# Design review: a helical minibinder against plant STN1

The target is the CST complex subunit STN1 from Liliopsida, the monocot plants; the sequence used may be a single domain of it. STN1 belongs to a complex that helps maintain telomeres. The binder is a 92-residue helical minibinder.

Target sequence: MDGPSNRNVSTKLLCRHLLTLIVQCTRHPPIFFHPTNNKRRILRVEILGTVVSRERKPSFLKFLLDDGTGVIPCVIWLNQNSLHWKFARIQPSDLKLMAEMAMEDEETTVVGSVVRVRGQVCMYRDEIQIKVRDVMEERDPNAQTLHWVDCVRLAQT

Starting binder sequence: MSEEKKSILETLEILKKRVEKRLENAKKKGDKELTEALESMINFLEAFIEFVRTTDDERAVTVAYEIMYDAFREELKAAGVSEEEIEELLRV

Predicted complex (target, then binder):
Amino acid sequence: MDGPSNRNVSTKLLCRHLLTLIVQCTRHPPIFFHPTNNKRRILRVEILGTVVSRERKPSFLKFLLDDGTGVIPCVIWLNQNSLHWKFARIQPSDLKLMAEMAMEDEETTVVGSVVRVRGQVCMYRDEIQIKVRDVMEERDPNAQTLHWVDCVRLAQT
Amino acid sequence: MSEEKKSILETLEILKKRVEKRLENAKKKGDKELTEALESMINFLEAFIEFVRTTDDERAVTVAYEIMYDAFREELKAAGVSEEEIEELLRV
């Protein structure tokens, strides 16, 4: 008896792993597999690095994350809950929360900040990018080393 | 109430009335997709007007307005409204 796969758990990866994912394009959307552990399907990921550039538009916040092994585009879509507000009564508190989350994401992704990004890997115009679910500033100086250890462990299992 | 807040509220009321007029027309034509989009936009606008009245954070209002504008554009596109009609409806 196999338990459920850990599809809900974010897989810790280096940017190099993301840049070299094995991509199965026989269906849409594409399916991704770990480059050195090819039995592991990659859907939700966690990466850690420095924000090296950022572009803010009304509908999205896009930044590049550099962890020393590569650079990955990350996109936060600021208007993602249109279906939710279509089927529920929107309250002023919902708008407050929406604005606060967007402002917090903007404050967190200042160029030069070290951030932990969790999201879903996707392909846009043949380029790997992350559709961001959340982003958090990382202030622990040991965090990058621990992240690298976890990524190496996954590559070996 | 600040002059900026009054201006925003006037803008939102104008937009709401414009959407309400379009909603009446969509109902007469039996356009269910557009009717649903316009109804959800009105619900959002009512909540947003109250948000503006009750918040002192002008940056939060600006951010929420930018998000609302894009959400409304996407909703109208999904309902089949042309870019020209979207621009005319949302221009304030």

Structures and binding outcomes alike are computed here, not measured.

## The site

The binder lies against a mostly helical face of the target, using its own helices 2 and 3. The target's W85 and K86 sit at one end, and the loop R89, I90, Q91 leads from there into a long helix. That helix presents P92, L95, K96, M98, A99, A102, M103 and E106. Loop residues L78 and N79, together with P58 and S59, line another edge, with R56 on a nearby strand. The surface is largely nonpolar, with charges around it.

In the starting model, binder helix 2 places S40 and F44 against W85, A47 against I90 and Q91, F48 against L95, E50 against P92, and F51 against P92, L95 and K96. Binder helix 3 places A60 and V63 near M103, I67 against L78, N79 and M98, and D70 by P58 and S59. Its charged residues pair with the target too: R59 with E106 and E107, E66 with R56, and E75 with K86.

## Trial 1: R59->Y

The sequence containing R59->Y is predicted to bind the target far more loosely than the parent sequence, here the starting design. The parent is kept.

Binder R59, on helix 3, touches target M103 and forms salt bridges with E106 and E107. With Y59 the model no longer places the binder reliably, so there are no new contacts to interpret. A likely reason is charge: tyrosine can lie against a methionine, but it has no positive charge to offer two glutamates.

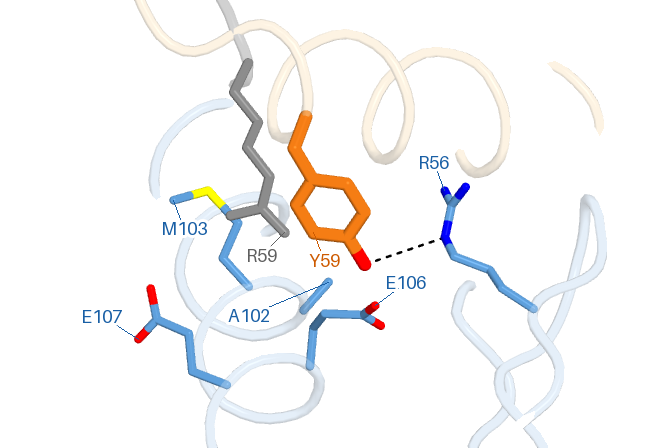
Close-up of R59->Y near target residues R56, A102, M103, E106 and E107, with the old side chain in gray, the new one in orange and the target's residues in blue. The close-ups each come from a single predicted structure, whose polar contacts are dashed; some don't hold up in repeat predictions, and the text doesn't count them.

## Trial 2: A71->M

A71->M appears to improve binding to the target, a plain gain in the prediction. M71 is carried forward into the parent sequence.

Position 71 is on binder helix 3, facing the target's W85. Alanine there makes only marginal contact with the tryptophan. Methionine reaches W85 properly and also touches N79. The gain plausibly comes from size and polarity: a longer nonpolar side chain covers more of a large aromatic surface that alanine leaves mostly open.

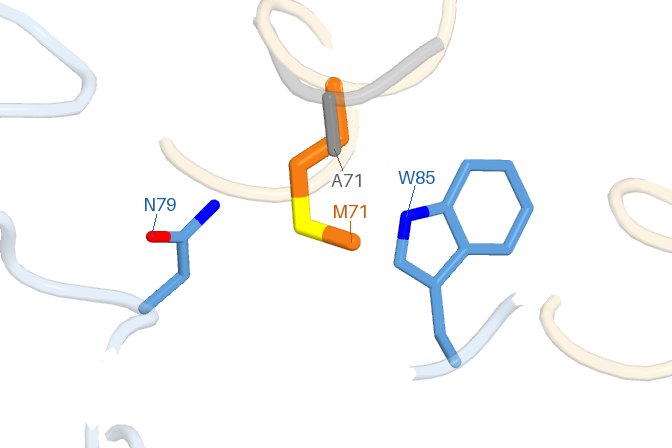
Close-up of A71->M beside target residues N79 and W85.

## Trial 3: D57->V and I67->F

The modeled complex suggests that D57->V with I67->F, versus the parent sequence, loosens binding to the target by a large margin. Neither substitution is kept.

D57 lies in the loop before binder helix 3 and only grazes target M103; V57 makes fuller contact with it. On helix 3, F67 meets the same target residues as I67 did: L78, N79 and M98. The losses are elsewhere. R59 no longer pairs with E107 and now sits near the like-charged R56, E66 gives up its salt bridge with R56, and V63 loses M103. These weakened charge pairings may contribute to the result, but the pair of substitutions does not show which one is responsible.

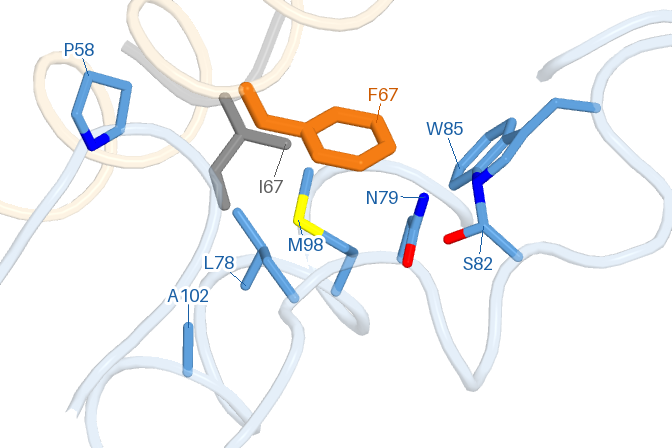
Close-up of I67->F among target residues P58, L78, N79, S82, W85, M98 and A102.

## Trial 4: F48->M, A60->L and M71->I

Binding to the target is examined for the variant with F48->M, A60->L and M71->I, and the predicted result is near parity with the parent sequence. The parent stays in place.

On helix 2, M48 keeps the contact with target L95 that F48 made. On helix 3, L60 extends from M103 to A99 and E100, while I71 still touches N79 and W85. Against this, M41 loses W85, and R59 loses its salt bridges with E106 and E107. The level outcome may reflect added nonpolar contact offsetting lost charge pairing, although three simultaneous changes could also hide opposing effects.

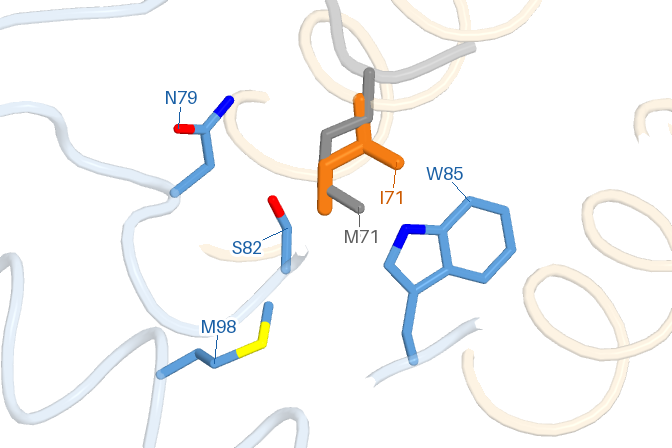
Close-up of M71->I near target residues N79, S82, W85 and M98.

## Trial 5: E50->Y and V63->W

The sequence containing E50->Y and V63->W is predicted to bind the target far more loosely. The parent sequence remains unchanged.

In the parent, E50 on binder helix 2 rests against target P92, and V63 on helix 3 rests against M103. Neither replacement is placed with confidence, so the model gives no new contacts to compare. Size is the plausible problem, since both positions receive a much bulkier aromatic side chain where the binder already lies close to the target. The trial does not separate the two.

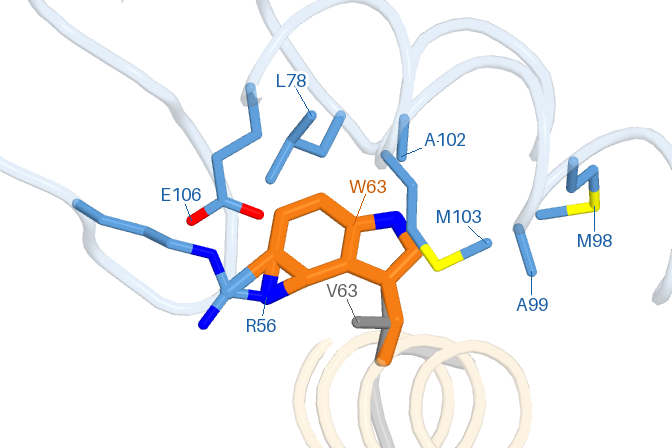
Close-up of V63->W near target residues R56, L78, M98, A99, A102, M103 and E106.

## Trial 6: F48->M

F48->M appears to have almost no effect on binding to the target, according to the prediction. F48 stays in the parent sequence.

This substitution, part of an earlier combination, is now tested alone. Position 48 is on binder helix 2, facing target L95, and both side chains make that contact. Phenylalanine and methionine are both large and nonpolar, which probably explains why a leucine accepts either; an aromatic ring does not seem to be required here.

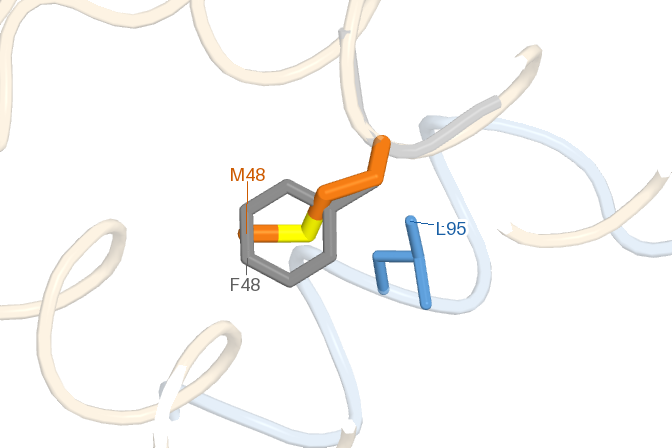
Close-up of F48->M against target residue L95.

## Trial 7: A47->H and E50->H

The modeled complex suggests that A47->H with E50->H, versus the parent sequence, loosens binding to the target greatly. Both substitutions are dropped.

These positions are nearly one turn apart on binder helix 2. A47 sits against target I90 and Q91, and E50 against P92. Neither histidine has a reliable position in the model. Histidine is much larger than alanine, so crowding at position 47 is one possible cause. Position 50 is also under suspicion, because it changes in both this trial and the earlier E50->Y combination, yet it is never tested alone.

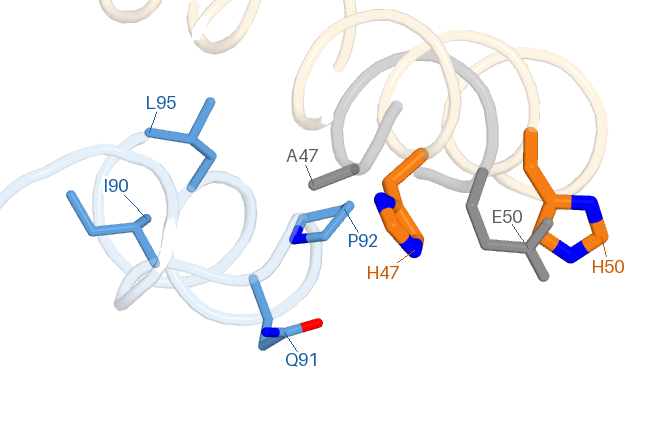
Close-up of A47->H and E50->H near target residues I90, Q91, P92 and L95.

## Trial 8: N43->G

Binding to the target is examined for the N43->G variant, and the predicted result is close to parity with the parent sequence. N43 is retained.

N43 is on binder helix 2 at the edge of the interface, only lightly touching target R89 and I90. Glycine has no side chain to speak of and keeps just a slight contact with I90. The likely reason for the flat result is that asparagine has little interaction here to lose.

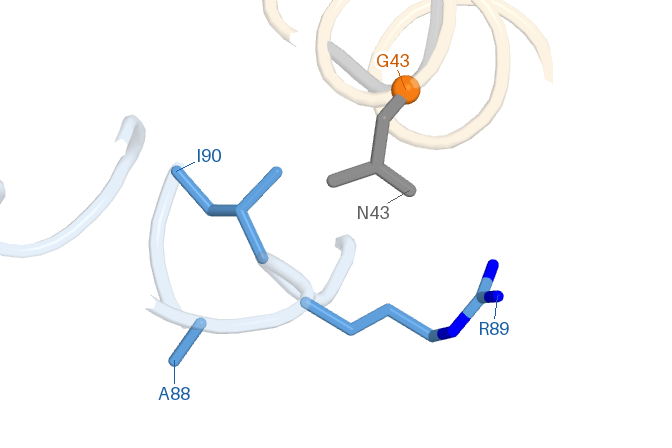
Close-up of N43->G near target residues A88, R89 and I90.

## Trial 9: F44->M and D70->A

The sequence containing F44->M and D70->A is predicted to bind the target about as tightly as the parent sequence. Neither change is adopted.

On binder helix 2, F44 touches target W85 and L95; M44 keeps W85 but exchanges L95 for I90. On helix 3, D70 hydrogen-bonds to S59, whereas A70 only touches it. M71 also gains S82, while M41 loses W85. The small net effect suggests that one nonpolar contact can stand in for another at position 44 and that the bond to S59 contributes little, though the two changes could also be cancelling each other.

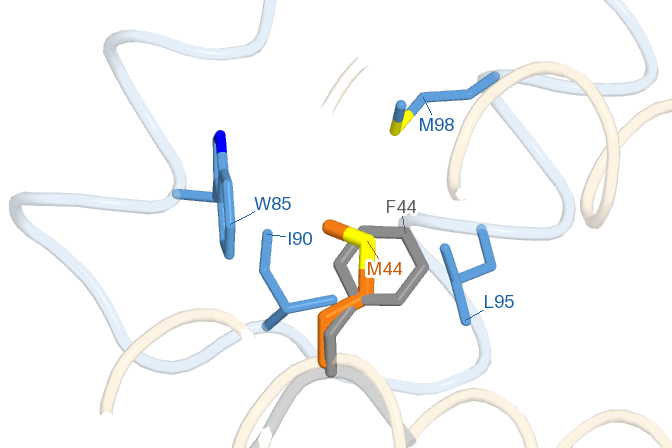
Close-up of F44->M near target residues W85, I90, L95 and M98.

## Trial 10: S40->V

S40->V appears to have little or no effect on binding to the target in the prediction. The parent sequence keeps S40.

Position 40 is on binder helix 2 beside target W85, and valine touches the tryptophan just as serine does. Two neighboring contacts disappear: M41 with W85, and E75's side-chain contact with K86. A plausible reading is that valine's more nonpolar surface suits W85, but that this is offset by the contacts lost around it.

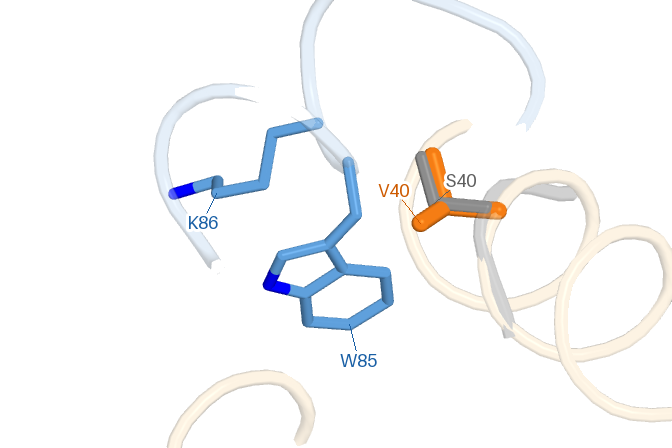
Close-up of S40->V beside target residues W85 and K86.

## Trial 11: D70->P

The modeled complex suggests that D70->P, versus the parent sequence, leaves binding to the target essentially unchanged. D70 is kept.

D70, on binder helix 3, touches target S59 and hydrogen-bonds to it. P70 keeps the contact but loses the hydrogen bond. As with D70->A, losing that bond carries no clear predicted cost, so it is probably a minor contributor. Proline often disturbs helices, however, and parity here does not make it a safe choice for folding.

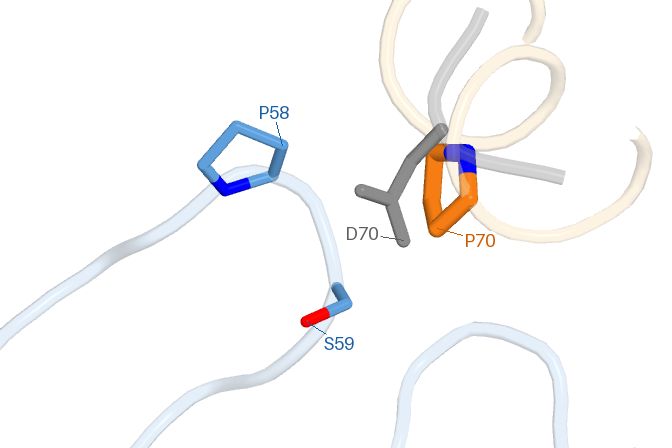
Close-up of D70->P near target residues P58 and S59.

## Trial 12: S40->A and F44->Y

Binding to the target is examined for the variant with S40->A and F44->Y, and the predicted result is a plain gain over the parent sequence. Both substitutions are carried forward.

The two positions lie one turn apart on binder helix 2, facing the target's W85. S40 touches W85 alone, while A40 also reaches K86. F44 touches W85 and L95; Y44 keeps both and adds I90. This broader contact may explain the gain, with tyrosine keeping the aromatic ring that methionine lacks at position 44. The trial does not show how much each substitution contributes.

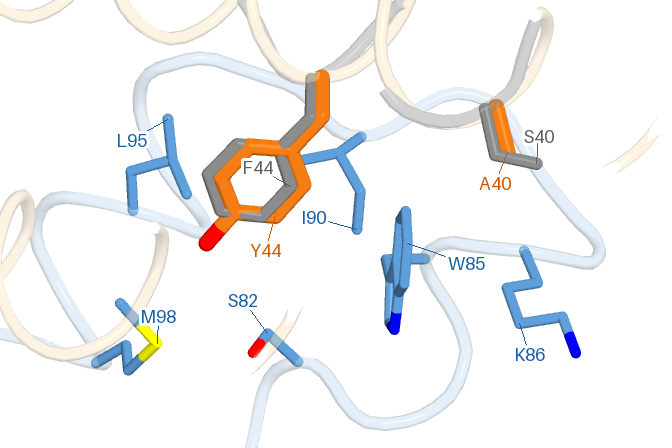
Close-up of S40->A and F44->Y among target residues S82, W85, K86, I90, L95 and M98.

## Trial 13: A64->D

The sequence containing A64->D is predicted to bind the target more loosely, a plain loss. A64 stays in the parent sequence.

A64 is on binder helix 3 and sits lightly against target M98 and A99. D64 makes more contact, touching L95, M98 and A99, and its side chain hydrogen-bonds to the backbone of A99. Meanwhile A60 loses M103. More contact does not mean better binding here, probably because a negative charge is poorly suited to such nonpolar surroundings and one hydrogen bond does not repay the cost.

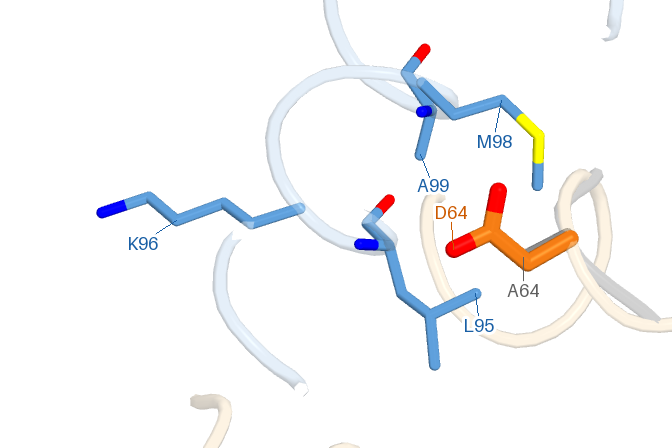
Close-up of A64->D near target residues L95, K96, M98 and A99.

## Trial 14: A47->S

A47->S appears to have no clear effect on binding to the target, as predicted. A47 is retained.

On binder helix 2, A47 rests against target I90. S47 instead hydrogen-bonds to R89 and, through its side chain, to the backbone of I90. Serine is nearly as small as alanine, so it probably fits without crowding, and its new polar interactions seem only to replace the nonpolar contact.

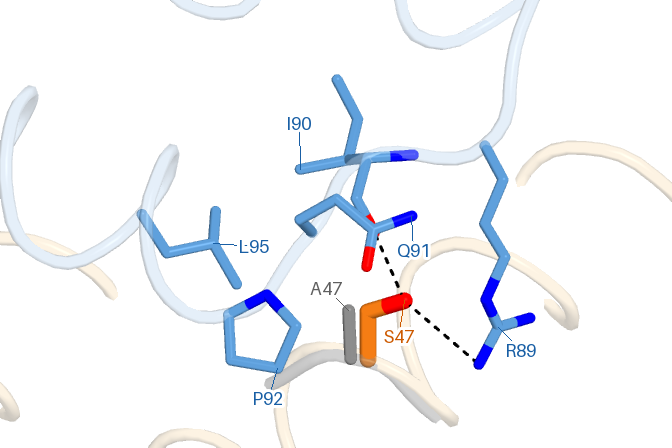
Close-up of A47->S near target residues R89, I90, Q91, P92 and L95.

## Trial 15: D57->N, I67->F and D70->N

The modeled complex suggests that D57->N, I67->F and D70->N together, versus the parent sequence, tighten binding to the target by a plain margin. All three are carried forward.

N57 still only grazes target M103. F67 meets L78, N79 and M98, as I67 did, and N70 keeps both the contact with P58 and the hydrogen bond to S59. Nearby, A47 gains P92, F51 gains A99 and V63 gains R56, while E66 loses its salt bridge with R56 and M71 loses N79. Phenylalanine's larger nonpolar surface may help, but these contacts do not fully explain the gain. F67 also appears in the much weaker pairing with V57, so it is evidently compatible with good predicted binding, and V57 becomes the more suspect partner. The E66 salt bridge is lost in both cases, so its loss alone cannot account for the earlier failure.

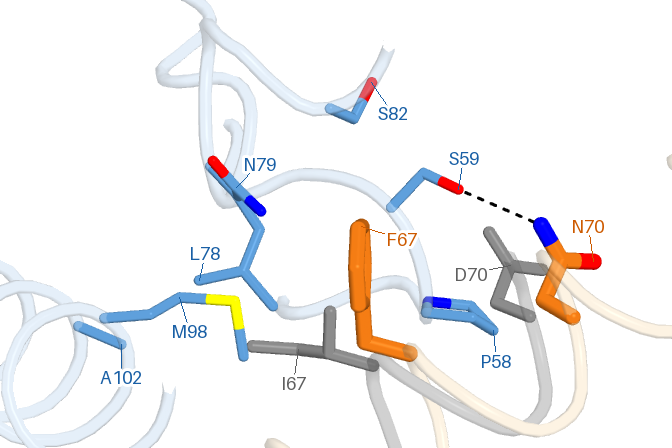
Close-up of I67->F and D70->N near target residues P58, S59, L78, N79, S82, M98 and A102.

## The resulting design

The best design overall is the product of this last trial. It carries S40->A, F44->Y, D57->N, I67->F, D70->N and A71->M, and its predicted binding is far better than that of the starting design.

Final binder sequence: MSEEKKSILETLEILKKRVEKRLENAKKKGDKELTEALEAMINYLEAFIEFVRTTDNERAVTVAYEFMYNMFREELKAAGVSEEEIEELLRV

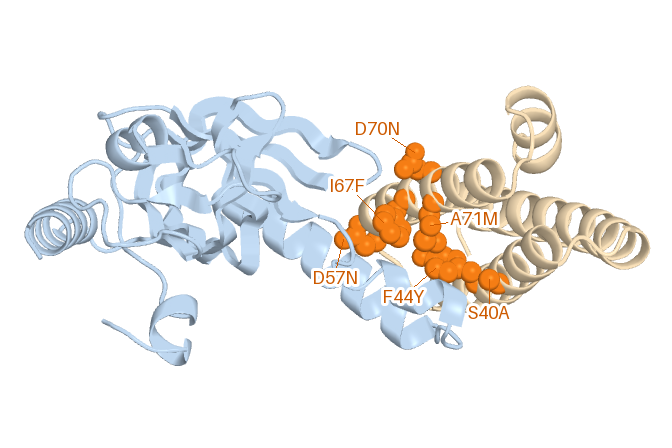
The whole final complex, with the target in pale blue, the binder in pale orange and the side chains that differ from the start shown as orange spheres.

## What this target wants from a binder

The predictions favor broad nonpolar coverage of the target's W85. Position 71 offers the clearest lesson, as methionine alone improves on alanine. Positions 40 and 44 favor alanine and tyrosine as a pair, with their shares unresolved. Along the helix from P92 to M103, the predictions favor nonpolar side chains at 48, 51, 60 and 63. Position 48 accepts phenylalanine or methionine, while position 64 is best left small and uncharged.

Near L78, N79 and M98, phenylalanine at 67 works in the right company; valine at 57 is best treated with caution. Position 70 is forgiving, and its hydrogen bond to S59 looks dispensable. Position 43 is similarly tolerant.

At the charged edge, the predictions favor keeping arginine at 59, opposite E106, over tyrosine, although one combination loses its salt bridges without a clear penalty. E75 still pairs with K86 in the final model. Position 47 should stay small, since serine is tolerated and histidine appears only in a failed pair. E50 is best left alone until its replacements are tested singly, and the same caution applies to tryptophan at 63.